# Mutations in a minibinder directed at an eCIS core domain-containing protein

The binder covered a largely hydrophobic surface on an eCIS core domain-containing protein from Alphaproteobacteria, where two helical segments and a short strand were bordered by polar side chains.

Target sequence: MRMVWLQRKLTTGERLLLPPSLAAAIDLDAVRIIARWHTPIAAMLKVTVVRGDHIFWKGAPEEATSIAERAHLAHELVHVWQYRALKRTGIELLASRRYLYALDQRRPFHAYGYEQQASIVEDYVRLRDGVRPRRAGEPFPALADYERVIASAAGLRA

Starting binder, 64 residues: MTHAERFARAQRTVRAEARRQGLTPSQEATVMRLVRASEGFDPEDVRDFGIMLVAALRDGRVSQ

Backbone model:
């Protein structure tokens, strides 16, 4: 492991991961990626933890460039959005492990659960990059369906 | 509340959750060891992640 840095800002490419409706509600300049586990508990669980604008991502690359890295970071940036827009860090929701969703174009983004919102955006990033969704049911939603649902998040700031 | 008081409350909460969810004594011991090892962190975070660990052990998603 090369630990030239312990924390870093988002790169220019990473700042473009979130759709505009979500990106507008967070302070991208305040986001920090911290290349270590949050707590011994998080280390045992092997989970990336978001607290406020801080993303505790053990093994984080200097830039998220692969599809897996980009999807993972997008997932965690939704948790930053949830902190900013909803004041939630929702560990009890994480304990329920509700990541799967059925995308309904008539259901606004805020009506989905804590991890479902992150999974929707993660899968949007996959589809944008030409890779199939991982948490949606089959048949997979079209990219435009994701765009419409995520756009409904505009103006959800508290 | 002081940090020590908040942390004591977090420990009680996580231990109670481990018992409510039916963790074995060995699983509970593992949870409480990691909770204690996390004393320097925000107690409410320790509580929340401790509860998550209880669920993961209950469901077999992690091993001791």
């Amino acid at each position: 492991m090369r630990m030239v840095w312990l924390q870093r800002k988002l790169t220019t490419g990473e700042r473009l991961l979130l759709p505009p409706s979500l990106a507008a509600a967070i302070d991208l300049d305040a986001v920090r990626i911290i290349a270590r586990w949050h707590t011994p508990i998080a280390a045992m669980l092997k989970v990336t933890v978001v607290r406020g604008d801080h993303i505790f991502w053990k093994g984080a690359p200097e830039e998220a460039t692969s599809i897996a890295e980009r999807a993972h970071l997008a997932h965690e940036l939704v948790h930053v959005w949830q902190y900013r827009a909803l004041k939630r860090t929702g560990i009890e929701l994480l304990a329920s492990r509700r990541y799967l969703y059925a995308l309904d174009q008539r259901r606004p983004f805020h009506a989905y659960g804590y991890e479902q919102q992150a999974s929707i955006v993660e899968d949007y990033v996959r589809l944008r990059d030409g890779v199939r969704p991982r948490r949606a049911g089959e048949p997979f939603p079209a990219l435009a369906d994701y765009e419409r649902v995520i756009a409904s998040a505009a103006g959800l700031r508290a | 509340m002081t940090h020590a008081e908040r942390f004591a409350r977090a420990q009680r909460t996580v231990r109670a959750e481990a018992r409510r969810q039916g963790l074995t004594p060995s699983q509970e011991a593992t949870v409480m060891r990691l909770v204690r090892a996390s004393e320097g962190f925000d107690p409410e975070d320790v509580r929340d992640f401790g509860i998550m660990l209880v669920a993961a052990l209950r469901d077999g998603r992690v091993s001791q």

Binder Leu34 and Ala37, in helix 2, and Phe41, in the following loop, lay over target Thr39, Pro40 and Met44. In helix 3, binder Asp48, Phe49, Met52 and Leu53 covered a patch that included target Ile41, Leu45, Val49, Ile91 and Leu94, while binder Asp45 formed a salt bridge with target Arg51.

All structures and effects described here were computed, and none was confirmed by experiment. Each mutant was made from, and compared with, the current lead, initially the starting binder.

## Phe41Glu and Asp48Gly

With Phe41Glu and Asp48Gly, the binder was predicted to hold the target far more loosely. Glu41 still met target Thr39, but both it and binder Ala37 lost their packing against target Pro40. Gly48 gave up target Ile91 and only grazed Leu94. Either loss of side-chain packing could have been responsible.

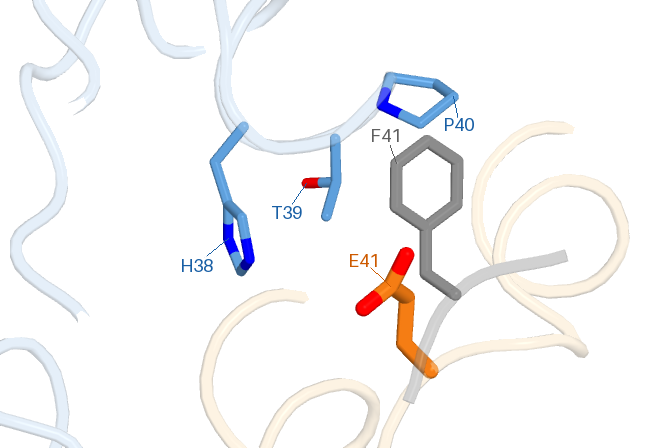
Phe41Glu beside target His38, Thr39 and Pro40, with the old side chain in gray, the new one in orange and target residues in blue. These views use one predicted model apiece and draw its polar contacts as dashes; only those that persist from model to model count as bonds in the text.

## Ser38Ala

Ser38Ala, compared with the current lead, produced much looser predicted binding. The helix 2 serine had only brushed target Thr39, Pro40 and Ile41, yet without its hydroxyl the binder could not be placed reliably. Such light contacts did not explain so large an effect.

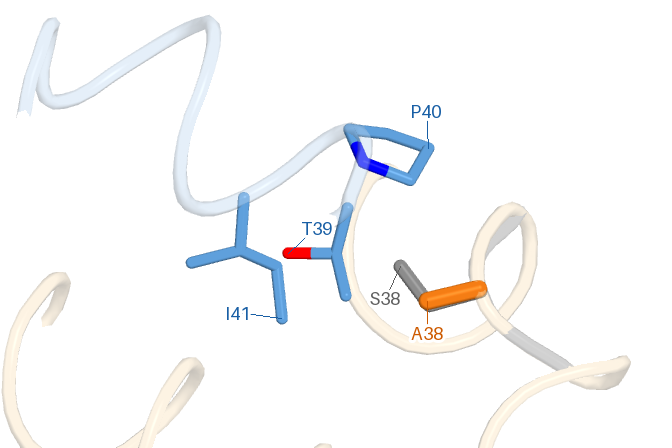
Ser38Ala, overlaid on the earlier design's pose, near target Thr39, Pro40 and Ile41.

## Phe41Ile and Leu53Met

Phe41Ile with Leu53Met was predicted to impair binding severely. Binder Phe41 had covered target Thr39 and Pro40, and binder Leu53 had rested on target Ile41, Met44 and Leu45. The mutant had no dependable docked arrangement. Both replacements were hydrophobic, suggesting that shape mattered at one or both positions.

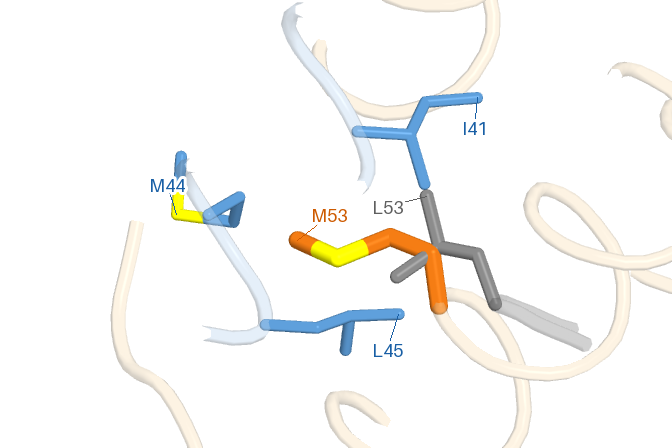
Leu53Met with target Ile41, Met44 and Leu45.

## Asp45Phe

The Asp45Phe mutant's computed affinity decreased sharply, and its position on the target became uncertain. Phenylalanine could not reproduce the aspartate's salt bridge with target Arg51, so this charge pair may have helped to anchor helix 3.

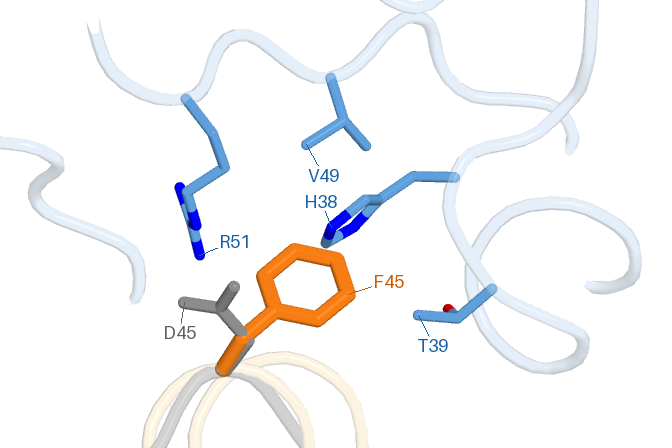
Asp45Phe, overlaid on the earlier design's pose, near target His38, Thr39, Val49 and Arg51.

## Val62Ile

With Val62Ile, the binder was expected to bind about as well as the current lead. In the C-terminal loop, either side chain only skimmed target Met44 and Leu45, apparently leaving the extra carbon little to do. Elsewhere, binder Asp48 gained target Leu94 and binder Phe49 lost target Ile91. The starting binder remained the current lead.

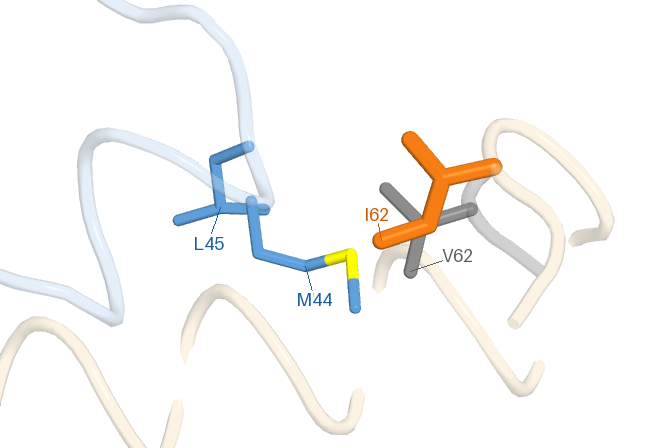
Val62Ile near target Met44 and Leu45.

## Gln21Lys and Asp48Tyr

Gln21Lys with Asp48Tyr produced tighter predicted binding than the current lead. Position 21, in helix 1, made no persistent target contact before or after. Asp48 had leaned on target Ile91, whereas Tyr48 lay against target Leu93 and Leu94; binder Phe49 also left Ile91. An aromatic ring plausibly suited this nonpolar surface better than a carboxylate, although the mutations were not separated. Both were carried forward.

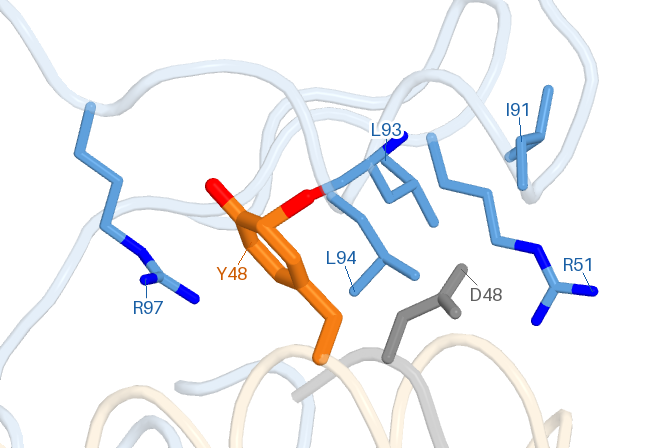
Asp48Tyr among target Arg51, Ile91, Leu93, Leu94 and Arg97.

## Phe49Asp

Phe49Asp was predicted to improve binding. The phenylalanine had contacted target Ile41, Leu45, Val47 and Val49. The aspartate kept Ile41 and formed hydrogen bonds with the target loop residues His38 and Thr39.

The binder also shifted: its Asp45 gained a hydrogen bond to target His38, its Ser38 replaced Ala37 against target Pro40, and its Tyr48 exchanged target Leu93 for Val49. Directional polar bonds and the new seating apparently outweighed the lost hydrophobic contact. This mutant became the current lead.

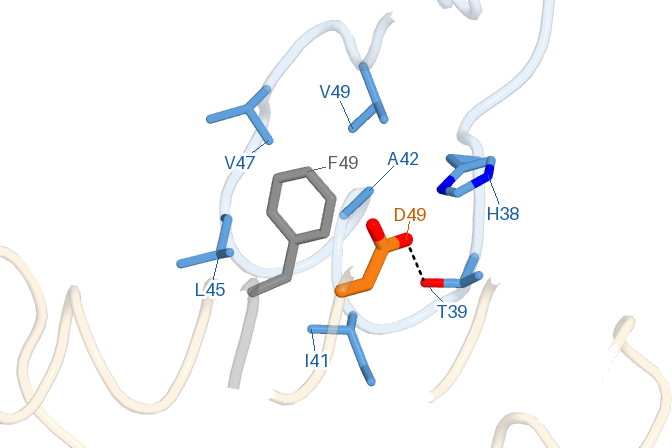
Phe49Asp with target His38, Thr39, Ile41, Leu45, Val47 and Val49.

## Ala37Arg, Tyr48Phe and Asp49Asn

The modelled affinity of the Ala37Arg, Tyr48Phe and Asp49Asn mutant fell steeply. Position 37 stayed at the margin of target Pro40. Tyr48 had contacted target Val49, Arg51 and Gly90, but Phe48 kept only Gly90. Asn49 preserved the hydrogen bonds to target His38 and Thr39 with less packing, and binder Ser38, Phe41 and Met52 also lost contacts. The missing hydroxyl or the altered charges might have contributed, but no cause was isolated.

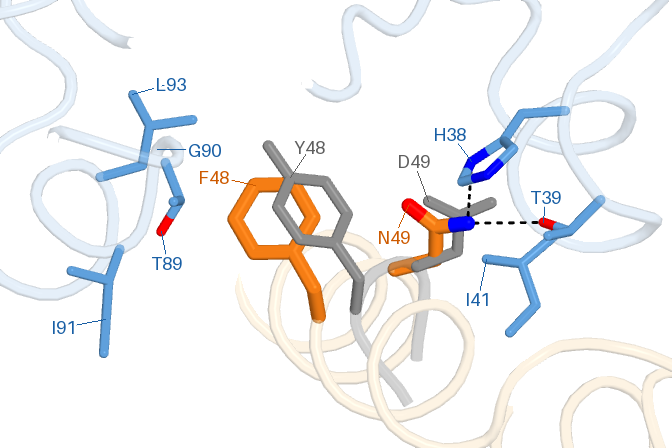
Asp49Asn and Tyr48Phe with target His38, Thr39, Ile41, Gly90 and Ile91.

## Tyr48Asn

With Tyr48Asn, the binder was predicted to bind far more loosely. Asparagine surrendered the tyrosine's contacts with target Val49, Arg51 and Gly90 and scarcely reached Leu93, while binder Met52 lost target Val47. This single mutation suggested that a large side chain was needed to span the target's strand and neighboring loop.

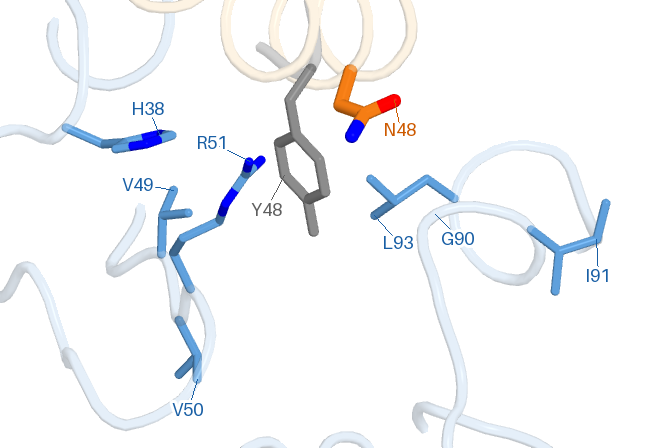
Tyr48Asn with target Val49, Arg51, Gly90 and Leu93.

## Leu34Ser

Leu34Ser produced computed binding roughly equivalent to that of the current lead and was not retained. The leucine had rested on target Met44, whereas serine only grazed Ile41 and Met44. Binder Tyr48 replaced Ile51 against target Leu94, and binder Met52 lost target Val47. Bulk at position 34 therefore appeared dispensable.

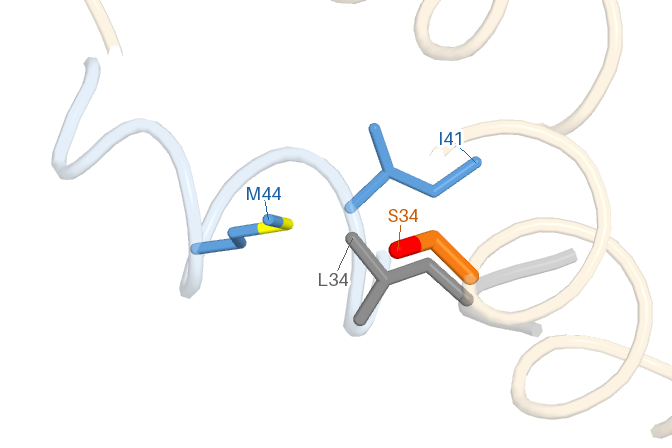
Leu34Ser beside target Ile41 and Met44.

## Leu34Ala, Gly50Ala and Ala55Tyr

Together, Leu34Ala, Gly50Ala and Ala55Tyr were predicted to improve binding. Ala34 kept target Met44 and added Ile41. In helix 3, Ala50 brushed target Ile41 as glycine had, and Tyr55 reached target Leu94 from a position that had made no lasting contact. Binder Phe41 lost target His38. The added aromatic packing, a closer fit of helix 2 or alanine's greater helix propensity than glycine could each have helped. All three mutations entered the current lead.

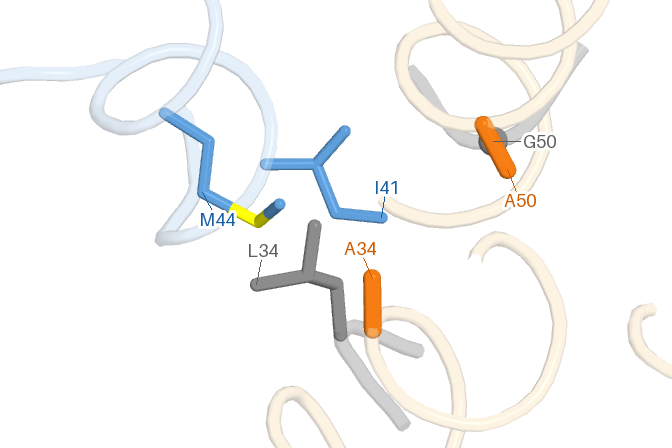
Leu34Ala and Gly50Ala beside target Ile41 and Met44.

## Val35Trp

The Val35Trp mutant's predicted affinity was maintained. Despite its size, tryptophan at this helix 2 position made only the glancing contact with target Ile41 that valine had made. Binder Leu53 took over from Ala34 against target Met44. The mutation was not kept.

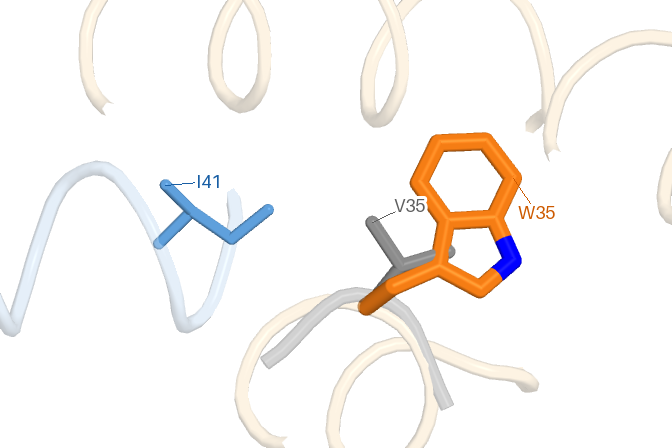
Val35Trp near target Ile41.

## Phe41Tyr, Tyr48Asn and Ala50Val

With Phe41Tyr, Tyr48Asn and Ala50Val, the binder was expected to bind much more loosely. Tyr41 preserved the contacts with target Thr39 and Pro40, and Val50 settled against target Ile41 as binder Ala34 left it. Asn48 lost target Val49 and Arg51 and only skimmed Gly90, Ile91 and Leu94. The result resembled that of Tyr48Asn alone, leaving the other mutations' effects unresolved.

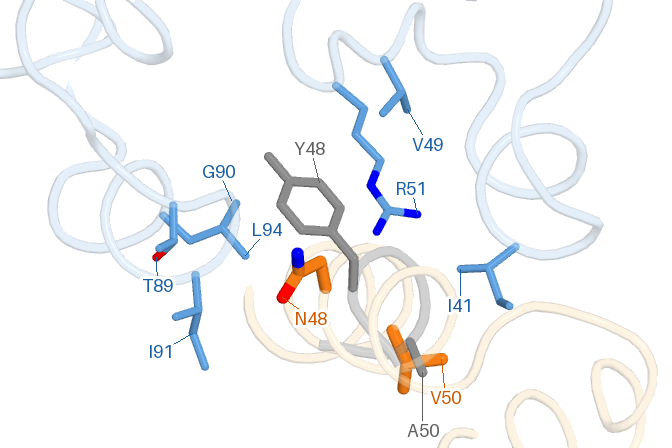
Tyr48Asn and Ala50Val with target Ile41, Val49, Arg51, Gly90 and Leu94.

## Glu17Leu, Arg47Leu and Tyr48Asp

Glu17Leu, Arg47Leu and Tyr48Asp produced far looser modelled binding than the current lead. Position 17, in helix 1, had no stable target contact in either form, and Leu47 lost the arginine's faint contact with target Ile91. Asp48 formed salt bridges with target Arg51 and Arg88 and met Leu93, but gave up the tyrosine's packing. Binder Ala34 and Met52 also lost contacts. The new charge pairs seemingly could not offset these losses.

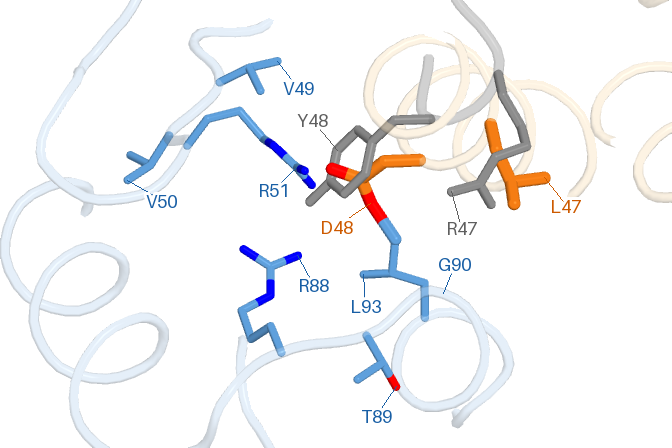
Tyr48Asp and Arg47Leu with target Val49, Arg51, Arg88, Gly90 and Leu93.

## Asp49Leu

Asp49Leu was predicted to impair binding. Leucine still lay against target Thr39 and Ile41, but its side chain could not hydrogen-bond to target His38 or Thr39. Helix 2 contacts were rearranged, with binder Ala34 leaving target Ile41 and Met44. As with phenylalanine, nonpolar packing here appeared less valuable than the aspartate's polar bonds.

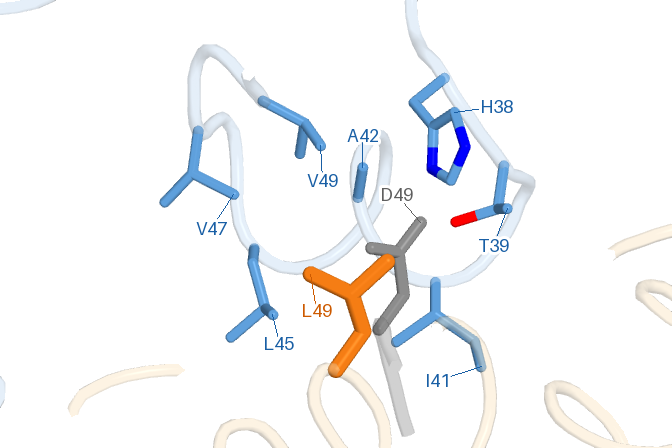
Asp49Leu with target His38, Thr39 and Ile41.

## Met52Tyr

The Met52Tyr mutant's computed affinity was essentially unchanged. Tyrosine kept the methionine's contacts with target Val47 and Leu94, added Leu45 and formed a hydrogen bond with target Arg97. The site evidently had room for a ring, but the contacts did not explain the lack of benefit. The current lead kept Met52.

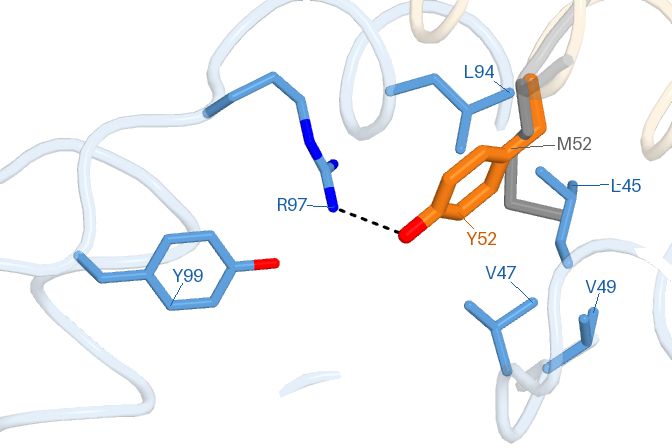
Met52Tyr with target Leu45, Val47, Leu94 and Arg97.

## Ser38Val, Phe41Ala and Tyr48Gln

With Ser38Val, Phe41Ala and Tyr48Gln, the binder was predicted to hold the target far less tightly. Val38 kept target Pro40 and added Ile41, but binder Ala41 no longer reached target Thr39 or Pro40. Gln48 offered a hydrogen bond to target Arg51 in place of the tyrosine's broad packing. Removal of the aromatic rings was a plausible cause, though the mutations' shares were unknown.

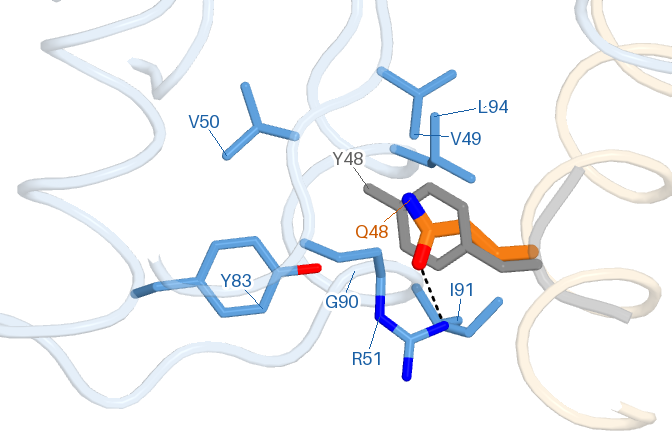
Tyr48Gln with target Val49, Arg51, Gly90 and Leu94.

## Tyr48Asp and Asp49Glu

Tyr48Asp with Asp49Glu produced looser predicted binding than the current lead. Glu49 retained the hydrogen bonds to target His38 and Thr39, while Asp48 contacted only target Ile91. The binder shifted, its Asp45 losing the hydrogen bond to target His38 and its Ala34 leaving target Ile41 and Met44. Either the missing ring or the longer acidic side chain could have displaced it.

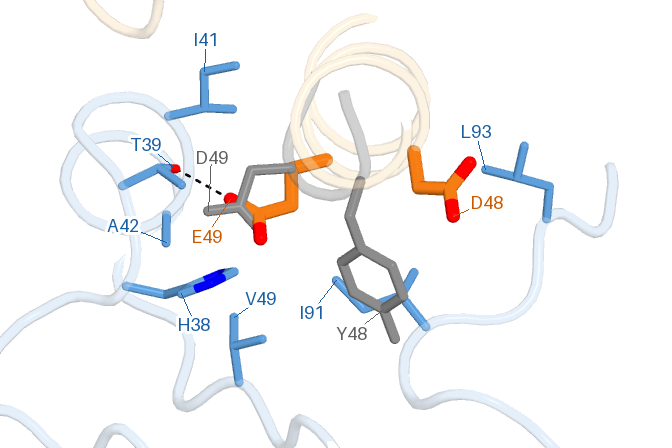
Asp49Glu and Tyr48Asp with target His38, Thr39, Ile41, Val49 and Ile91.

## The final design and the target's preferences

The best design carried Gln21Lys, Leu34Ala, Asp48Tyr, Phe49Asp, Gly50Ala and Ala55Tyr. Its interface was modelled with confidence, and its predicted binding was far better than that of the starting binder.

Final sequence: MTHAERFARAQRTVRAEARRKGLTPSQEATVMRAVRASEGFDPEDVRYDAIMLVYALRDGRVSQ

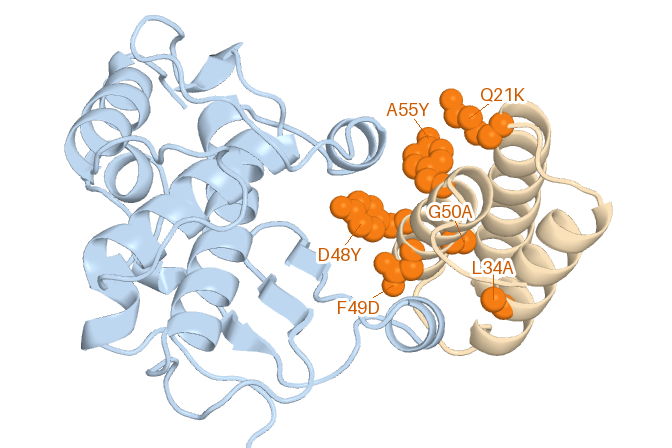
The final complex, with the target in pale blue, the binder in pale orange and side chains that differ from the start as orange spheres.

The predictions favored an interface carried by binder helix 3. The clearest preferences were for tyrosine at position 48, spanning target Val49, Arg51, Gly90 and Leu94, and aspartate at position 49, hydrogen-bonded to target His38 and Thr39. They also favored keeping binder Asp45, paired with target Arg51 and His38, and binder Ser38, against target Pro40. Binder Ile51, Met52, Leu53 and Tyr55 supplied nonpolar cover for target Ile41, Leu45, Val47, Ile91 and Leu94. Binder Phe41 appeared worth preserving, although it was never mutated alone.

Binder position 34 tolerated small side chains, and extra bulk at 35, 52 or 62 brought no predicted gain. The predictions argued against hydrophobic residues at 49, phenylalanine at 45 and alanine at 38. They also disfavored every mutant that replaced Tyr48 with a smaller polar residue, even when it made new hydrogen bonds or salt bridges.